Student: One arginine catches my eye on this target, a WXG100 family type VII secretion protein from Lachnospiraceae. It is a charged residue in a largely greasy helical surface, and an aspartate on the starting binder already pairs with it.
Target sequence: MMMDVHLKVTPEELKVKAEQVNGHLSALRQRFQSMEQSVNRSASYWQGEAGDMHRRDYQERKEGIGEIFRRLSEQVSDLQAIAANYQESERQVSEFLGDLPSDVIL
Starting binder: DDDDDDDRRRRRRRKKKALKKALKKIKKIDKQVSQMAKFLRKLGPDFDDDDLAEIFELIFLIKKELRNAYDPVYELYKKQ

The two are predicted to dock like this:
């Protein structure tokens, strides 16, 4: 089922989207762990030079994948902080003025 | 009235800066997810097809959520 896209942005909507991205990143990391387990298990039934090269090839690529994950986690955490600061700033202004923020829809 | 105008102007500047930061970060995340996808396309046929299919589905979902966040934030940023 396709999620509906809201055309207006609230600080809460941005925070929700950042959290959704972070959740998908966590699931993605778990899937890479599953793939690594499959590669490691191949040692029990795939011996010899070709099998050794397959496992070595994964280990070399694993370092690159790990670096990409580290950078992604940092950037998503930064986005979550930006969204949280934006949400808190807009909430404080709304409470101070007592009115609906005039810029929320624009 | 002058105080109200100054408060509105400060609020707009703060809002515009926050939106710009969010846009930049969303684009950076999108670029890094695309780099991951490129890196994964170089994996040979020896890897588990079920794991790869799920991985690319998750990449698609991430890029969809990034677009869903980007477009409305960009429209709001333009109006500040």
That arginine is Arg31, and its partner is the binder's Asp51. What surrounds them?

Tutor: The binder is two helices joined by a loop. In the starting model, Ile55 on helix 2 lies against the target's Leu28, Arg31, Phe32 and Met35, while Met36 on helix 1 reaches Leu28, Phe32, Ile68 and Phe69. Nothing here was tested at the bench: the structures and the binding outcomes alike are computed.

Student: The first round combines Leu40Ile on helix 1 with Leu58Trp on helix 2. True or false: Leu40Ile + Leu58Trp would boost the binder's affinity for the target?

Tutor: False; predicted affinity goes down, by a large margin, so the starting design remains the working design. Ile40 keeps Leu40's contact with the target's Phe32. Trp58 still covers Ala27 and Leu28 and adds His24, but Met36 loses Phe32 nearby. Perhaps the bulky indole crowds its neighbours, though the pair was not separated.

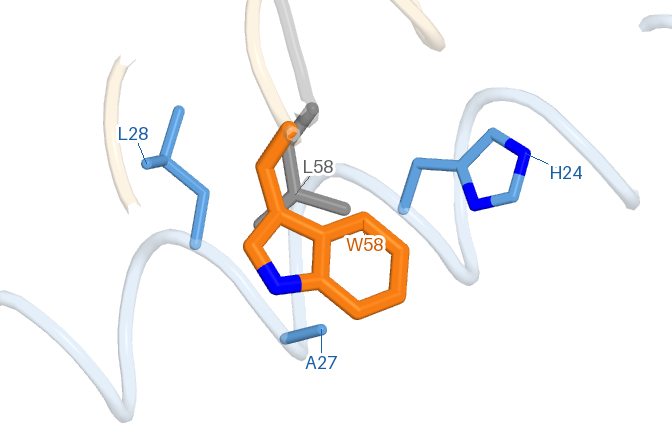
Leu58Trp with the target's His24, Ala27 and Leu28; the old side chain is gray, the new one orange and the target's residues blue. Each close-up shows one of several predicted models, with close polar atoms joined by dashes; the description keeps to bonds found in a majority of the models.

Student: Next is Asp48Tyr, in the loop. With respect to the target, does this variant bind more tightly than the working design?

Tutor: Yes, it is predicted to bind more tightly, and Tyr48 is carried forward. The contacts don't explain why. Asp48 was only marginally near the target's Ser38, and Tyr48 settles on nothing steady in this model, while Glu65 even loses its salt bridge with Lys17.

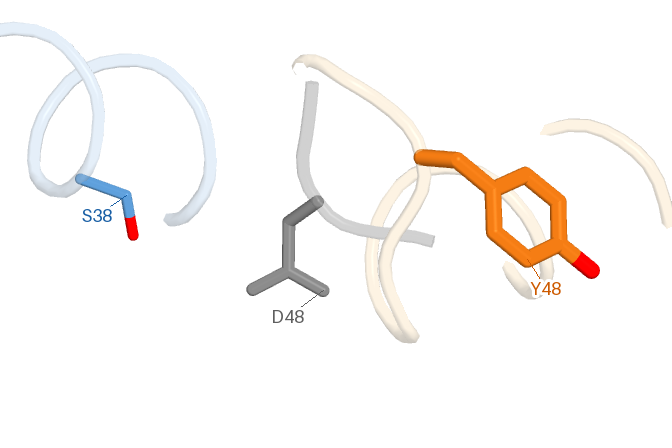
Asp48Tyr near the target's Ser38.

Student: Now Met36Gln + Leu40Val + Leu43Phe on helix 1, plus Leu61Glu on helix 2. True or false: relative to the working design, this set would favor binding?

Tutor: False; it is predicted to disfavor binding strongly, and the working design stands. Gln36 gives up the target's Leu28, Phe32 and Phe69, keeping Ile68 and touching Gly64. Val40 loses Phe32, and Glu61 all but leaves His24. Phe43 holds Arg61 and adds Asp57. The whole binder also shifts. A likely reason is that polar or shortened side chains fill a greasy groove poorly, but the four substitutions share the blame.

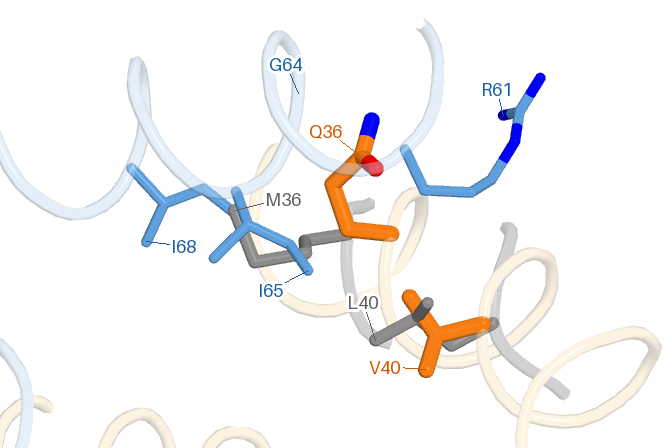
Met36Gln and Leu40Val with the target's Arg61, Gly64, Ile65 and Ile68, the old binder laid onto the new pose.

Student: Lys28Glu, on helix 1, reverses a charge. Is it a favourable change for binding the target?

Tutor: Neutral by prediction, neither favourable nor harmful, so Lys28 stays. Lys28 rested on the target's Gln75, and Glu28 hardly meets it. The position probably sits too near the rim for its charge to matter much.

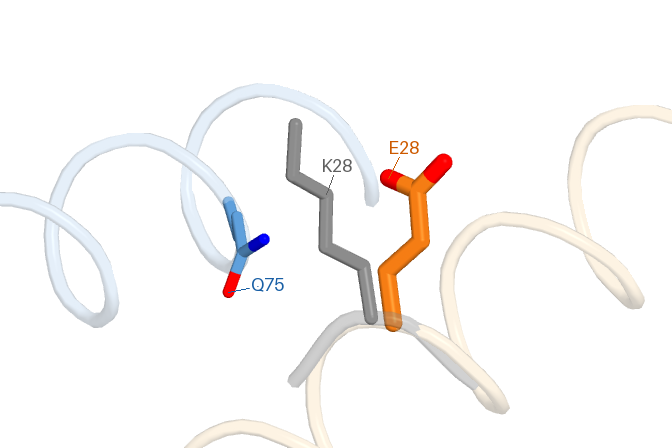
Lys28Glu beside the target's Gln75.

Student: This round joins Lys21Glu on helix 1, Asp46Glu in the loop, and Ile55Thr + Pro72Gly on helix 2. Tell me what the set does to affinity.

Tutor: It lowers predicted affinity, and none of the four is kept. Thr55 holds the target's Leu28 and Phe32 but drops Arg31. Glu21 nearly loses Ile82, Glu46 no longer reaches the target's Trp46, and Gly72 barely meets Val9. Smaller, more polar threonine may cover the greasy patch less well than isoleucine; the model can't say how much each change costs.

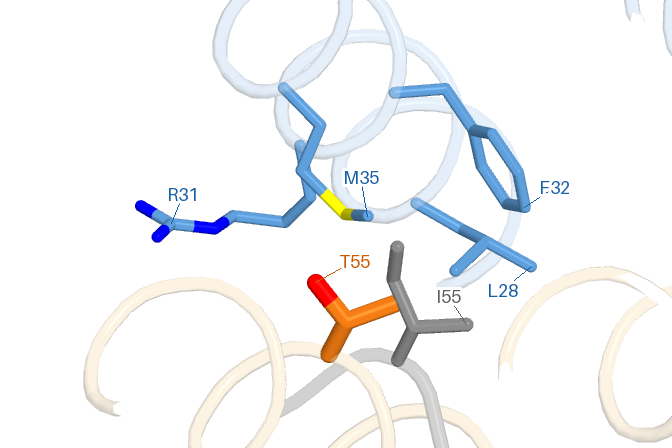
Ile55Thr with the target's Leu28, Arg31, Phe32 and Met35.

Student: Suppose Gln32Ser on helix 1 and Asn68Glu on helix 2 were present. Would this binder become a poorer binder of the target?

Tutor: No, a better one is predicted, and both substitutions join the working design. Gln32 touched the target's Arg71 and Leu72 and hydrogen-bonded to the backbone of Leu72. Ser32 keeps Leu72 and hydrogen-bonds to Gln75 instead. Asn68 was only just near Lys17, whereas Glu68 forms a salt bridge with it. Opposite charge plausibly suits that lysine, but the gain belongs to the pair.

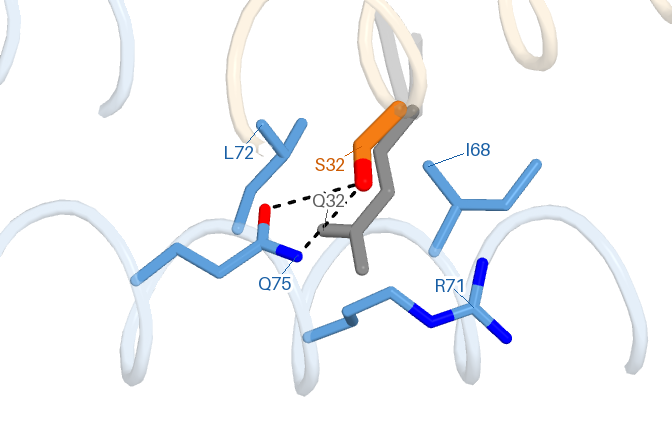
Gln32Ser with the target's Ile68, Arg71, Leu72 and Gln75.

Student: Lys15Asn is a single substitution on helix 1. True or false: it would boost the binder's affinity?

Tutor: False; predicted affinity stays level, and Lys15 is retained. Both residues lie against the target's Tyr86, and Asn15 adds hydrogen bonds to Ser89 and Glu90. Those bonds may do little more than replace what the lysine's positive charge offered near Glu90.

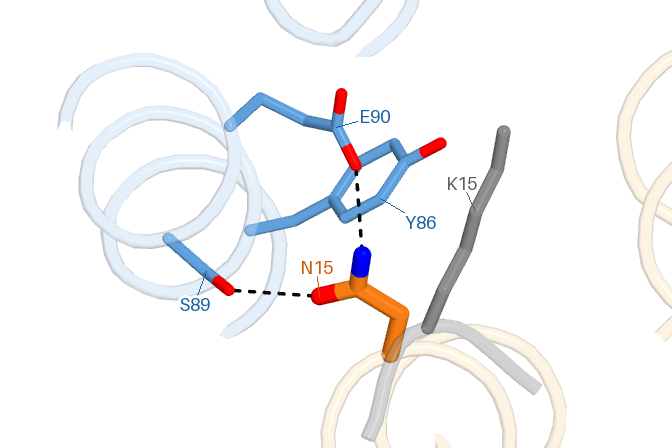
Lys15Asn with the target's Tyr86, Ser89 and Glu90.

Student: Here come Ala18Ile + Lys28Gln + Met36Leu on helix 1 and Ile55Met on helix 2. With respect to the target, does this variant bind more tightly than the working design?

Tutor: Yes, tighter binding is predicted, and all four are carried forward. Ile18 now covers the target's Tyr86, which Ala18 did not reach. Leu36 keeps Leu28, Ile68 and Phe69 while giving up Phe32. Met55 holds the same four residues as Ile55, and Gln28 remains marginal at Gln75. Extra greasy surface at position 18 may help, though no variant isolates it.

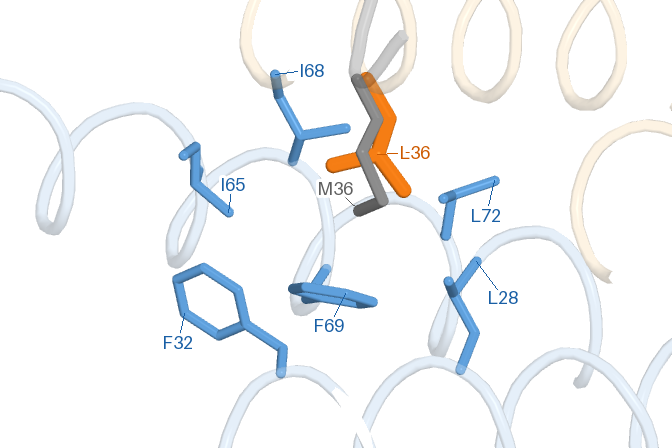
Met36Leu with the target's Leu28, Phe32, Ile65, Ile68, Phe69 and Leu72.

Student: Next, Lys21Val on helix 1 with Glu54Met + Met55Ile + Ile62His on helix 2. True or false: relative to the working design, they would favor binding?

Tutor: False; they are predicted to disfavor it heavily, and the working design is unchanged. Met54 still touches the target's Arg31 but loses Glu54's salt bridge. Ile55 lets go of Leu28. Val21 keeps Ile82, and His62 keeps His24 and Leu25 while adding Val21 of the target. Removing a negative charge beside Arg31 is a plausible part of the cost, though not a proven one.

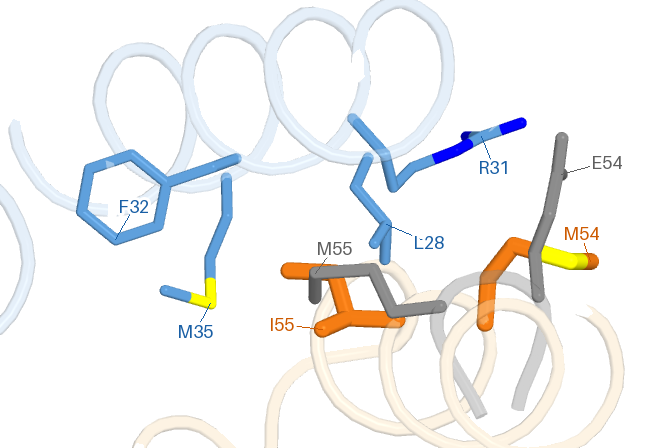
Glu54Met and Met55Ile with the target's Leu28, Arg31, Phe32 and Met35.

Student: Gln35Asp, on helix 1, comes alone. Is it favourable for binding the target?

Tutor: Neutral, by prediction; Gln35 stays. Gln35 rests on the target's Ile68 and hydrogen-bonds to Arg71. Asp35 exchanges both for a salt bridge with Arg71, so the stronger charge pairing may simply offset the lost packing.

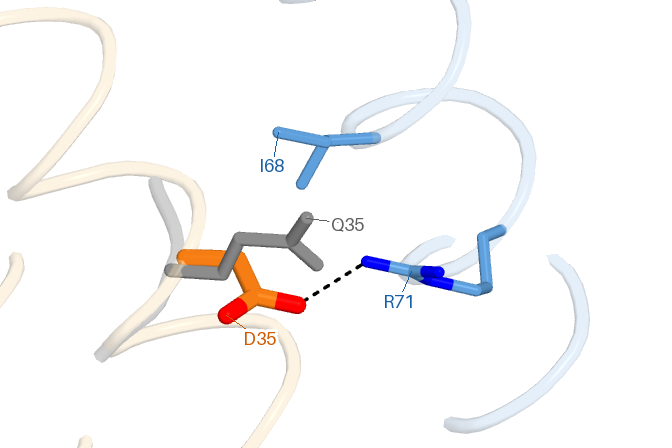
Gln35Asp with the target's Ile68 and Arg71.

Student: Tell me what Ala22Leu on helix 1 plus Glu65Asn + Glu68Tyr + Val73Phe on helix 2 does to affinity.

Tutor: It leaves predicted affinity about unchanged, and none is adopted. Tyr68 loses the salt bridge with the target's Lys17, and Asn65 keeps the hydrogen bond to His24 but not the contact with Gln20. Against that, Leu22 gains firm contact with Leu14 and Ile82, and Phe73 covers Val9, Leu14 and Tyr86. Added greasy contact may be balancing lost charge pairing.

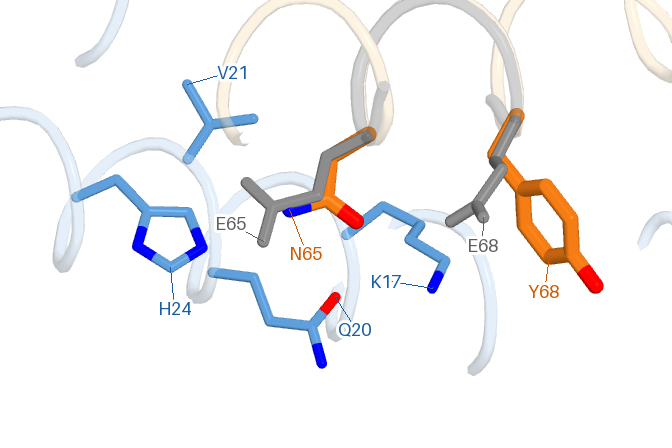
Glu65Asn and Glu68Tyr with the target's Lys17, Gln20, Val21 and His24.

Student: Suppose Lys25Gly + Phe39Leu, both on helix 1, were present. Would this become a poorer binder?

Tutor: No, about as good as before, the model suggests, and the working design carries on as it was. Leu39 keeps Phe39's contacts with the target's Gly64, Ile65 and Ile68, probably because both side chains are greasy. Gly25, however, abandons Gln75, Asp78, Leu79 and Ile82, including a salt bridge with Asp78. The contacts don't explain why that loss goes unpunished.

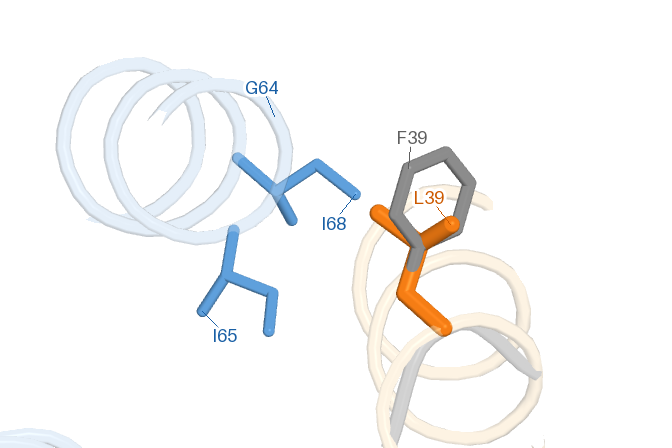
Phe39Leu with the target's Gly64, Ile65 and Ile68.

Student: Lys15Asn returns, now with Pro72Ile on helix 2. True or false: the two together would boost affinity for the target?

Tutor: False; predicted affinity stays level, so neither is kept. Asn15 swaps a salt bridge with the target's Glu90 for hydrogen bonds to Ser89 and Glu90, still against Tyr86. Ile72 leaves Val9 for Leu7, Glu13 and Leu14. One set of contacts seems to stand in for another.

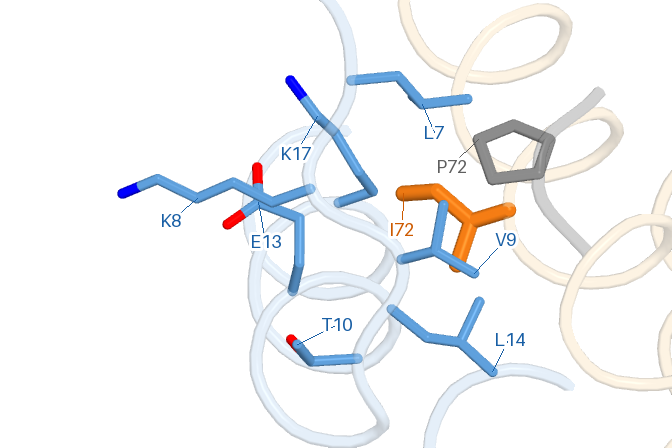
Pro72Ile with the target's Leu7, Lys8, Val9, Thr10, Glu13, Leu14 and Lys17.

Student: Ser32Gln restores an earlier residue on helix 1, alongside Met55Arg on helix 2. Does this variant bind more tightly than the working design?

Tutor: No; binding is predicted to be weaker, and Ser32 and Met55 remain. Gln32 packs against the target's Arg71 and Leu72 but loses serine's hydrogen bonds to Arg71 and Gln75. Arg55 touches the same four residues as Met55, so contacts alone hide any problem there. Placing a positive charge beside Arg31 is a likely penalty, but the two changes came together.

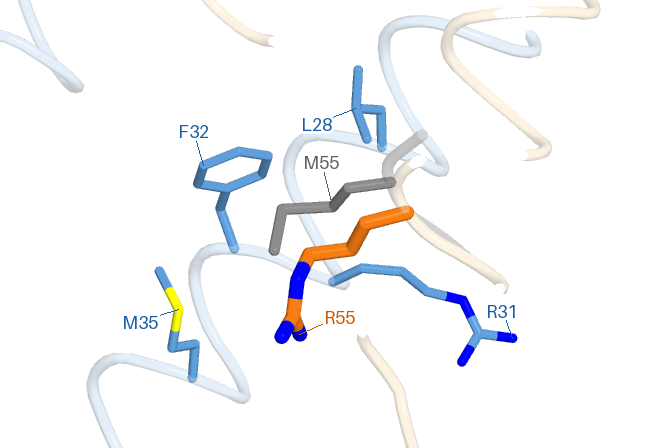
Met55Arg with the target's Leu28, Arg31, Phe32 and Met35.

Student: This round has Lys42Ala on helix 1 and Leu61Lys + Glu65Thr + Pro72Val on helix 2. True or false: relative to the working design, it would favor binding?

Tutor: False; binding is predicted to be essentially unaffected, and the working design holds. Lys61 still covers the target's His24. Thr65 trades Gln20 and the His24 hydrogen bond for Lys17 and Val21, Val72 moves from Val9 to Leu7 and Glu13, and Ala42 nearly loses Arg61. These outer positions appear tolerant, at least as a group.

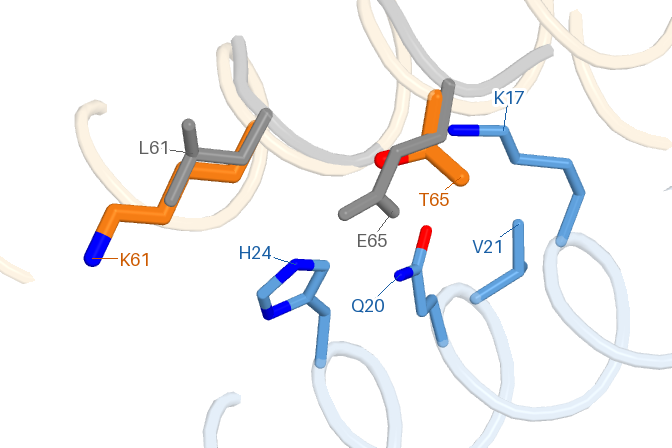
Leu61Lys and Glu65Thr with the target's Lys17, Gln20, Val21 and His24.

Student: Val33Phe + Gln35Met + Leu36Tyr on helix 1, with Leu58Ile on helix 2: is that a favourable combination?

Tutor: Unfavourable, by a wide predicted margin, and it is set aside. Phe33 loses the target's Leu72, and Met35 loses both Ile68 and Arg71. Tyr36 keeps Ile68 and gains Ile65 but forfeits Leu28 and Phe69. Ile58 holds everything Leu58 did. The binder shifts as well, perhaps because the larger aromatic rings don't fit, though the changes can't be ranked.

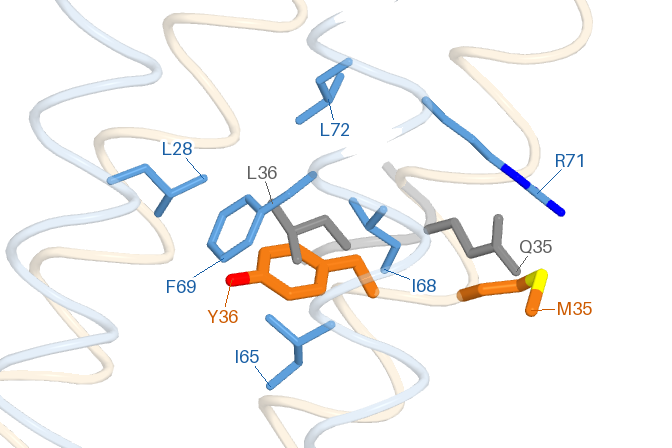
Gln35Met and Leu36Tyr with the target's Leu28, Ile65, Ile68, Phe69, Arg71 and Leu72.

Student: Pro72Ile is now tried by itself. Tell me what it does to affinity.

Tutor: It leaves predicted affinity about where it was, and Pro72 stays. As before, Ile72 exchanges the target's Val9 for Leu7, Glu13 and Leu14, while Ala69 loses Lys17. One greasy contact probably replaces another at little net gain.

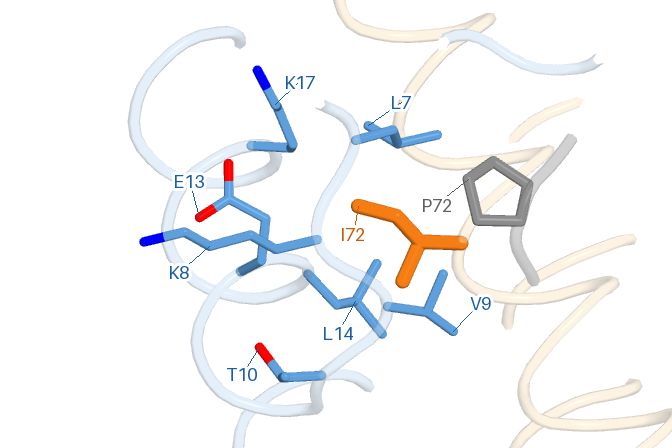
Pro72Ile, alone, with the target's Leu7, Lys8, Val9, Thr10, Glu13, Leu14 and Lys17.

Student: Suppose Ile26Val on helix 1 and Leu76Arg on helix 2 were present. Would the binder become a poorer one?

Tutor: Yes, a poorer one is predicted, and neither is adopted. Val26 still meets the target's Leu79, while Arg76 loses Leu76's faint touches on Val9 and Tyr86. Farther off, Leu36 loses Leu28 and Leu40 loses Phe32. The direct changes look too small to explain the drop.

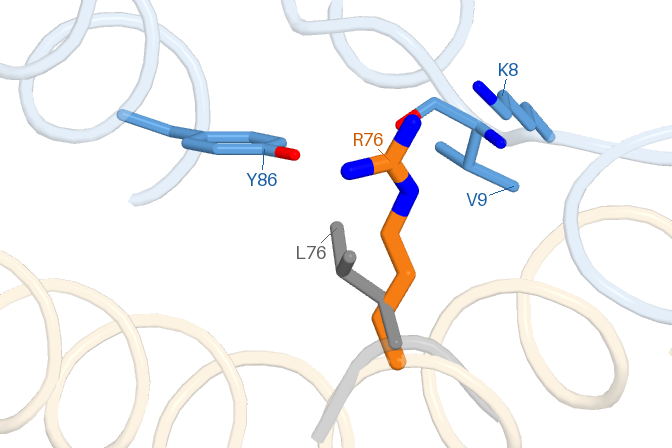
Leu76Arg with the target's Lys8, Val9 and Tyr86.

Student: Which design finishes on top, then?

Tutor: The one carrying Asp48Tyr, Gln32Ser + Asn68Glu, and Ala18Ile + Lys28Gln + Met36Leu + Ile55Met. It is predicted to be far better than the start.
Final binder: DDDDDDDRRRRRRRKKKILKKALKKIKQIDKSVSQLAKFLRKLGPDFYDDDLAEMFELIFLIKKELREAYDPVYELYKKQ

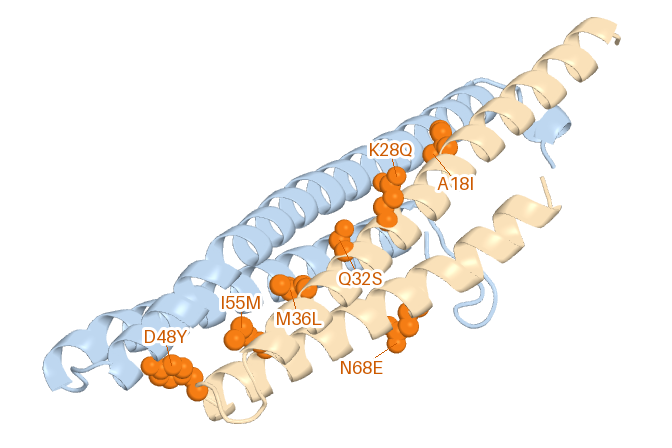
The whole final complex, target pale blue and binder pale orange, with the side chains that differ from the start as orange spheres.

Student: So what does this target want from a binder?

Tutor: The predictions favor a greasy core flanked by well-placed charges. On helix 1, position 36 wants a compact greasy residue such as leucine for the target's Leu28, Ile68 and Phe69; glutamine and tyrosine there both came in sets that fell badly. Leucine at 40 and 58 is the safe choice, since every set altering either did much worse, though never in isolation. At 39, phenylalanine or leucine seems to serve. Position 55 favors methionine against Leu28, Arg31, Phe32 and Met35; sets bringing threonine, isoleucine or arginine there in its place all lost ground.

Student: And the charges?

Tutor: Keep acids at 51 and 54 for Arg31, remembering that 51 was never varied and 54 only within a set. Glu68 suits Lys17 but may be replaceable. Near Arg71, position 35 accepts glutamine or aspartate, and serine at 32 looks preferable to glutamine. Tyrosine at 48 is the clearest single gain; in the final model it reaches Met35, Ser38, Val39 and His54. Positions 15, 28 and 72 are forgiving, though glycine at 72 appeared in a losing set. Above all, avoid polar or oversized side chains in the greasy groove and positive charge beside Arg31.